Client: The target is a ricin B lectin domain-containing protein from Rhizoctonia solani: MVELKDGCVYRVVNMSNHLLVAYAINQEIPGCWLTAQPYANGHYESRFKATSCPGDKWKFVVVDKPNLCVGFQGWVSGGLQILEDGGEGCHTEWAVDRKSGPSLVEIHANTDNGEACWTIPYMGPPGAAVELASSNGSPEQRWKFTMAVDS

The starting minibinder is: MELKEYAGVKVRYPDGRIYEVLAVKEKEYEGRTVYRLRLKNKKGKEASQYLPADDPVIQELRQ

How does it sit?

Consultant: Its fifth strand forms backbone hydrogen bonds with target Q73, W75 and Q81. Neighboring side chains cover target I29, P30, W33, W75 and V76, while salt bridges reach K65 and E88. Every structure here, and every gain, loss or lack of change, is calculated rather than measured.

Client: Take V to I at position 34 with Y to V at position 50. V34 touches target I29; Y50 contacts target P30, Q73, Q81, L83 and C90.

Consultant: Predicted binding is stronger, so this becomes the parent sequence. I34 rests on target P30. V50 keeps P30 and the backbone bonds to Q73 and Q81, suggesting the ring is dispensable, though neither swap is tested alone.

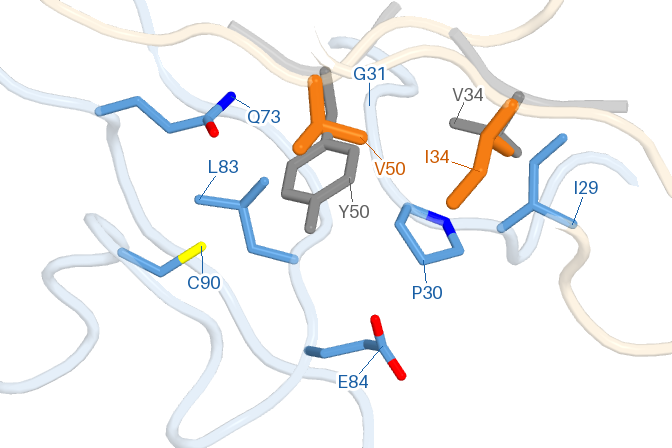
Y to V at position 50 and V to I at position 34 near target I29, P30 and Q73, with old side chains gray, new ones orange and target residues blue. Each close-up shows one of several predicted models, with close polar atoms joined by dashes; some don't hold up in repeat predictions, and the text doesn't count them.

Client: What about L to I at position 51? This strand 5 leucine leans on target W33.

Consultant: Computed binding goes down. I51 only grazes W33, and binder R17 loses its hydrogen bond to target V76. Branching nearer the backbone probably fits less well.

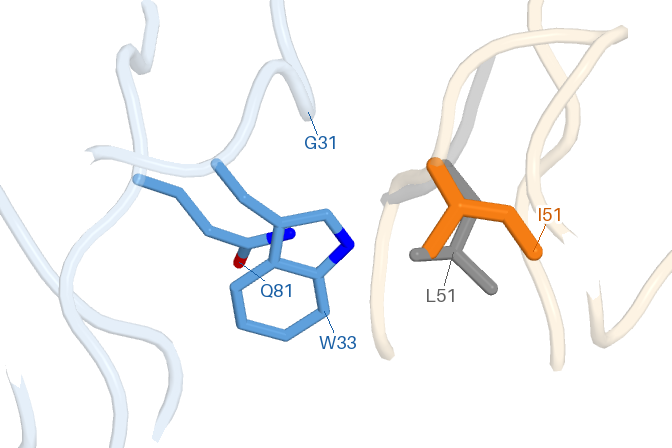
L to I at position 51, beside target G31, W33 and Q81.

Client: And Y to N at position 19, in strand 3, where tyrosine covers target W75 and V76?

Consultant: Predicted binding is essentially unchanged. N19 keeps only W75, so the V76 contact seems expendable. The parent sequence retains tyrosine.

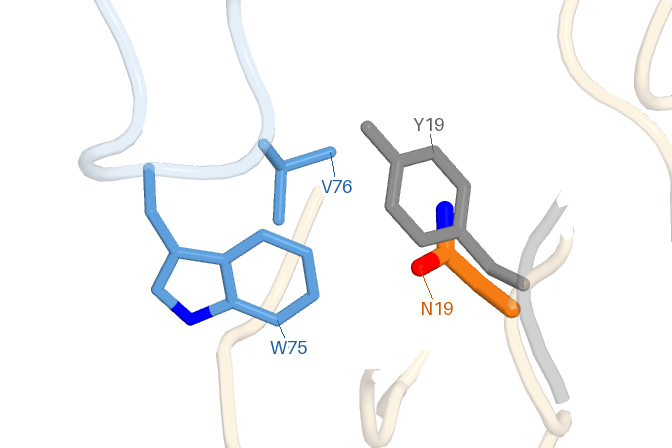
Y to N at position 19, with target W75 and V76.

Client: K to R at position 40? That strand 4 lysine hardly reaches target W75.

Consultant: It is predicted to be tolerated, without gain, and is not kept. Arginine remains just as peripheral.

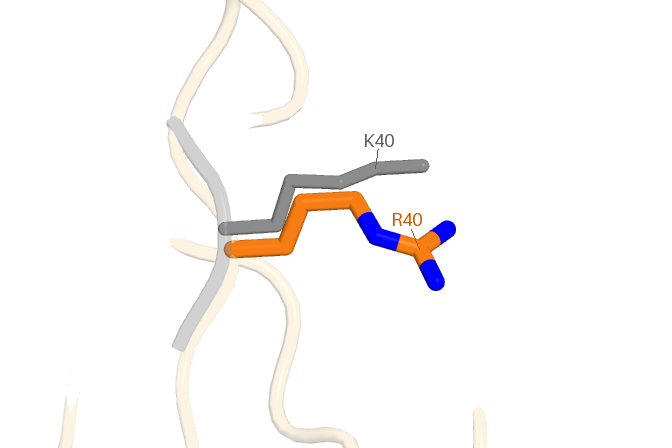
K to R at position 40, with no target residue near enough to draw.

Client: Consider E to S at position 30, K to F at position 45 and D to E at position 55. E30 pairs with target K65, K45 lies against target W75, and D55 hydrogen-bonds to target W33.

Consultant: The combination is predicted to be damaging, and no reliable pose emerges. Serine cannot form the salt bridge, which may contribute, but blame cannot be assigned.

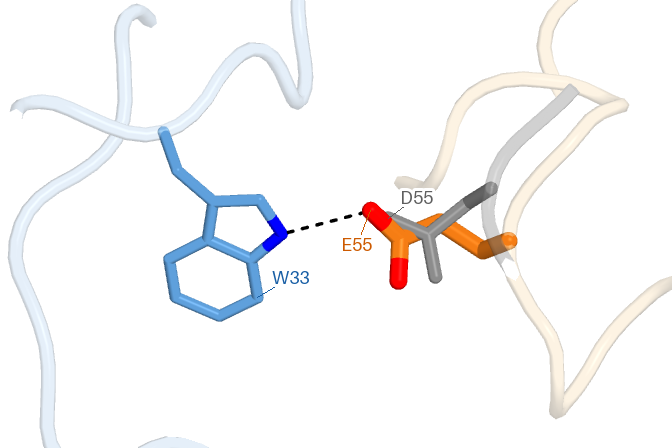
D to E at position 55, near target W33.

Client: How about E to D at position 30, the loop residue paired with target K65?

Consultant: Computed binding holds about level, so glutamate stays. The shorter acid preserves the salt bridge, apparently enough even though binder L39 leaves target V76.

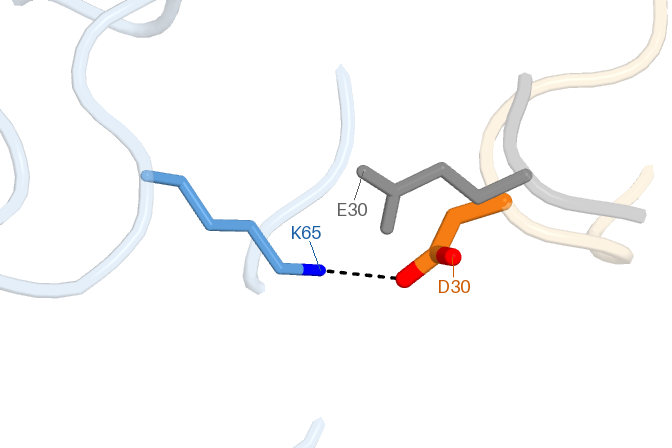
E to D at position 30, facing target K65.

Client: L to S at position 51, the leucine against target W33?

Consultant: This swap is predicted to weaken binding. Serine merely brushes target P30, and binder V50 loses its backbone bond to target Q81. As with isoleucine, the missing W33 packing is a likely cause.

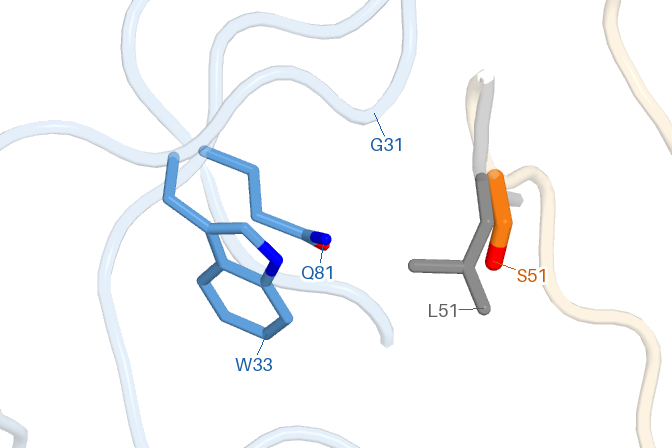
L to S at position 51, near target G31, W33 and Q81.

Client: Try R to T at position 17, R to Y at position 36 and Q to I at position 49. R17 bonds to target V76's backbone, R36 touches target E88, and Q49 contacts target W33 and V76.

Consultant: Predicted binding is greatly reduced, with no dependable pose. Losing two positive charges and an amide may matter, but their effects are inseparable.

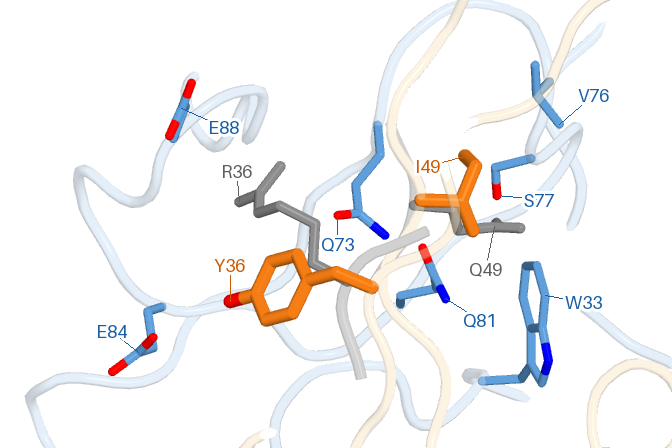
Q to I at position 49 and R to Y at position 36, amid target W33, V76, Q81 and E88.

Client: S to V at position 48 with Q to N at position 49? In strand 5, S48 skims target Q73, and Q49 meets target W33 and V76.

Consultant: Predicted binding is weaker, and the binder shifts. V48 makes backbone bonds to target W33 and Q81, and N49 also bonds to W33. Binder Y13 and Y19 move onto W33 as contacts with target W75 and V76 are lost, probably a poor trade.

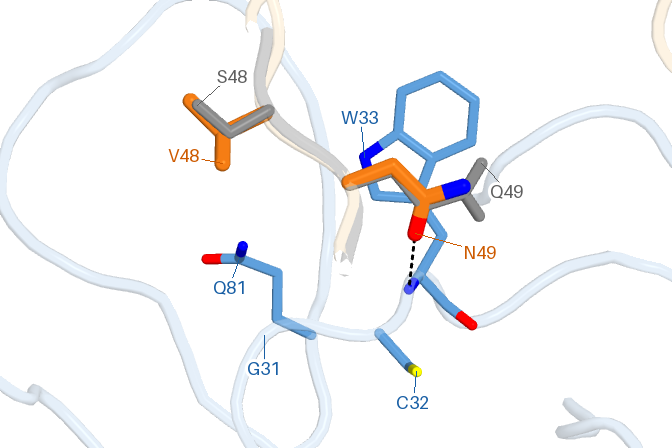
Q to N at position 49 and S to V at position 48 near target W33 and Q81, with the old binder overlaid on the new pose.

Client: E to R at position 30, replacing the partner of target K65?

Consultant: Computed binding goes down. Arginine touches K65 but brings like charges together. Since aspartate is tolerated, charge appears more important than length.

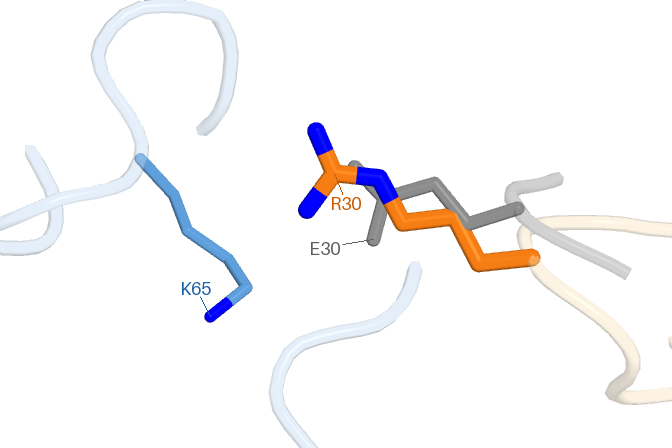
E to R at position 30, beside target K65.

Client: What of N to G at position 41, K to R at position 45 and D to E at position 55? N41 and K45 flank target W75; D55 bonds to target W33.

Consultant: Predicted binding is reduced. R45 and E55 preserve their contacts, but G41 scarcely meets W75, and binder R36 stops packing against target E88. Thinner coverage of W75 is one possible reason.

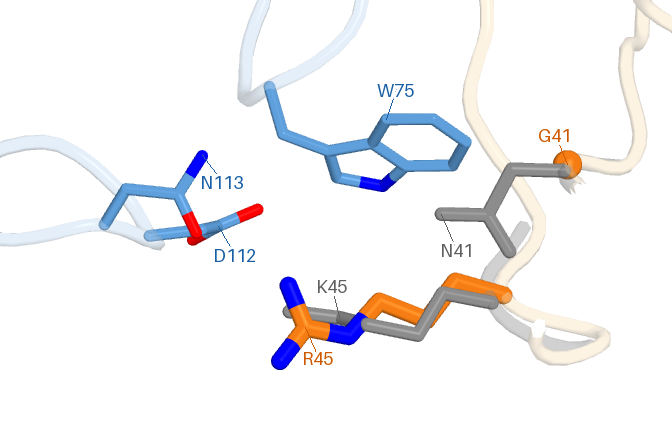
K to R at position 45 and N to G at position 41, around target W75 and D112.

Client: Suppose we combine Y to N at position 19, S to V at position 48 and Q to N at position 49. Y19 covers target W75 and V76, S48 skims target Q73, and Q49 meets target W33 and V76.

Consultant: This variant is predicted to be advantageous and becomes the parent sequence. N19 retains target W75, V48 rests against target E88, and N49 bonds to target Q73 and Q81 while touching V76. Binder R38 gains a salt bridge to E88, and L39 reaches W75. Separately, the position 19 swap is neutral and the other pair damaging in the predictions; perhaps removing the tyrosine lets that pair settle without the shift.

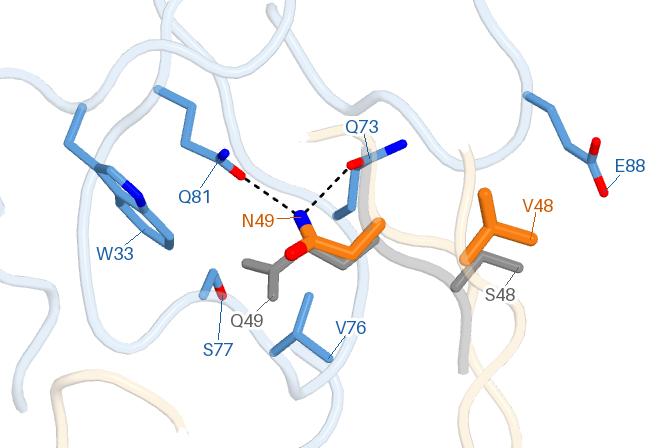
Q to N at position 49 and S to V at position 48, among target Q73, V76, Q81 and E88.

Client: R to L at position 32 with V to N at position 48? R32 bonds to target N26's backbone and touches target I29; V48 contacts target E88.

Consultant: Computed binding falls sharply, and the pose is uncertain. Leucine cannot supply arginine's hydrogen bond, and asparagine suits strands less than valine; either could be responsible.

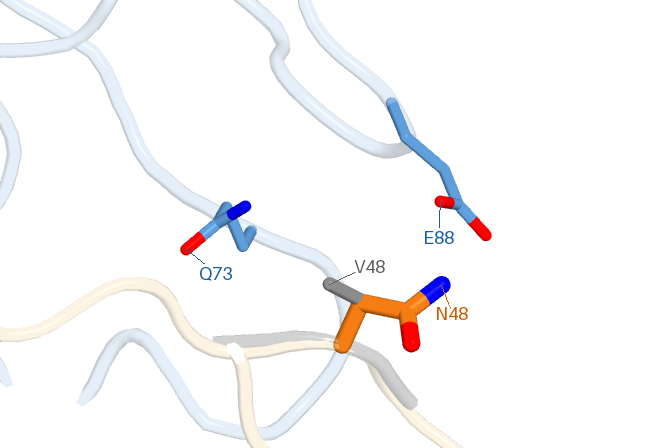
V to N at position 48 near target Q73 and E88, overlaid on the earlier design's pose.

Client: R to K at position 17? This strand 3 arginine now only grazes target W75.

Consultant: Predicted binding is improved, and lysine joins the parent sequence. K17 itself hardly touches target S77, but binder P14 gains target W33, and binder D15 bonds to S77 and meets target G78. Binder R38 loses its salt bridge. The benefit seems indirect, through the neighboring loop.

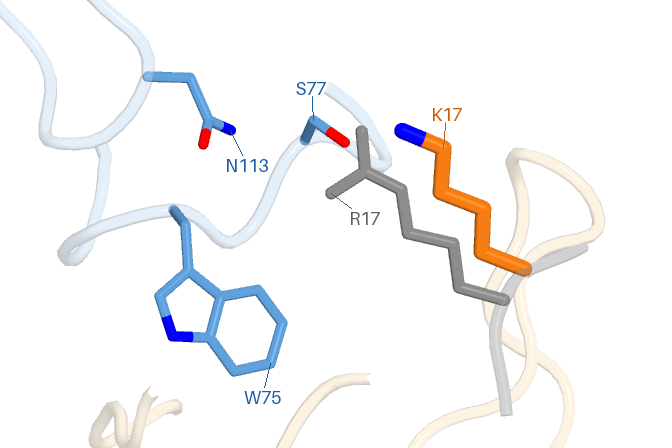
R to K at position 17, near target W75 and S77.

Client: Take Y to I at position 29, V to N at position 48 and D to W at position 55. Binder Y29 contacts target I29, P30, L68 and E84 and bonds to N67. V48 touches target E88; D55 bonds to target W33.

Consultant: Predicted binding is much weaker, without a trustworthy pose. Losing the tyrosine's broad contact could be costly, but this is also another setback involving N48, so no single cause stands out.

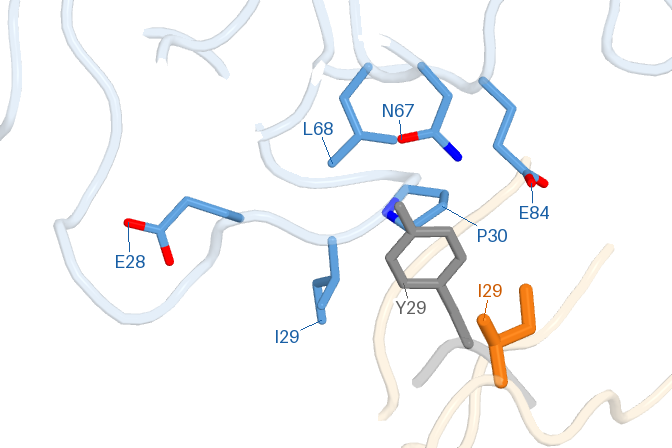
Y to I at position 29 near target I29, P30, N67 and L68, overlaid on the earlier design's pose.

Client: E to L at position 30 with L to F at position 51? The old residues meet target K65 and W33, respectively.

Consultant: The pair is predicted to weaken binding severely, and no convincing pose results. The salt bridge is impossible, and phenylalanine may be too bulky.

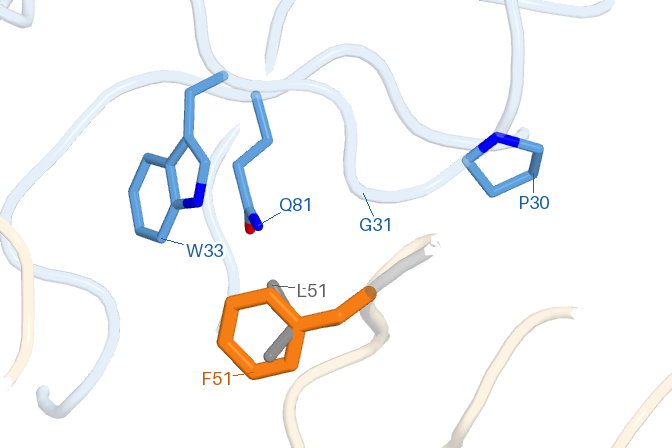
L to F at position 51, near target P30, G31 and W33.

Client: Which design comes out best?

Consultant: The one carrying K17, N19, I34, V48, N49 and V50: MELKEYAGVKVRYPDGKINEVLAVKEKEYEGRTIYRLRLKNKKGKEAVNVLPADDPVIQELRQ

Its predicted binding is far stronger than the starting design's, and its modelled interface is confident.

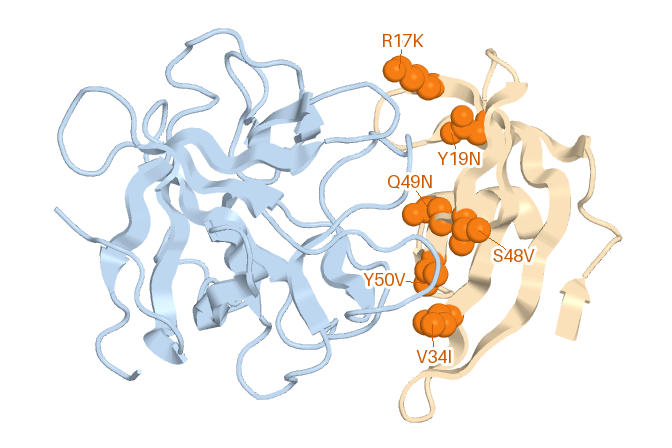
The final complex, with the target pale blue, the binder pale orange and changed side chains as orange spheres.

Client: So what does this target want?

Consultant: The predictions favor a strand that pairs with target Q73, W75 and Q81 through its backbone. On the binder, they favor valines at 48 and 50 and a short amide at 49, with 48 and 49 accompanied by N19. Position 51 prefers leucine against target W33, position 30 an acid facing target K65, and position 17 lysine over arginine.

The best model also has binder Y29, R32 and I34 around target I29 and P30, binder R36 paired with target E88, binder N41 against target W75, and binder D55 bonded to target W33, though none is tested alone. The predictions argue against a positive charge at binder position 30, isoleucine or serine at 51, and V48 with N49 while Y19 remains.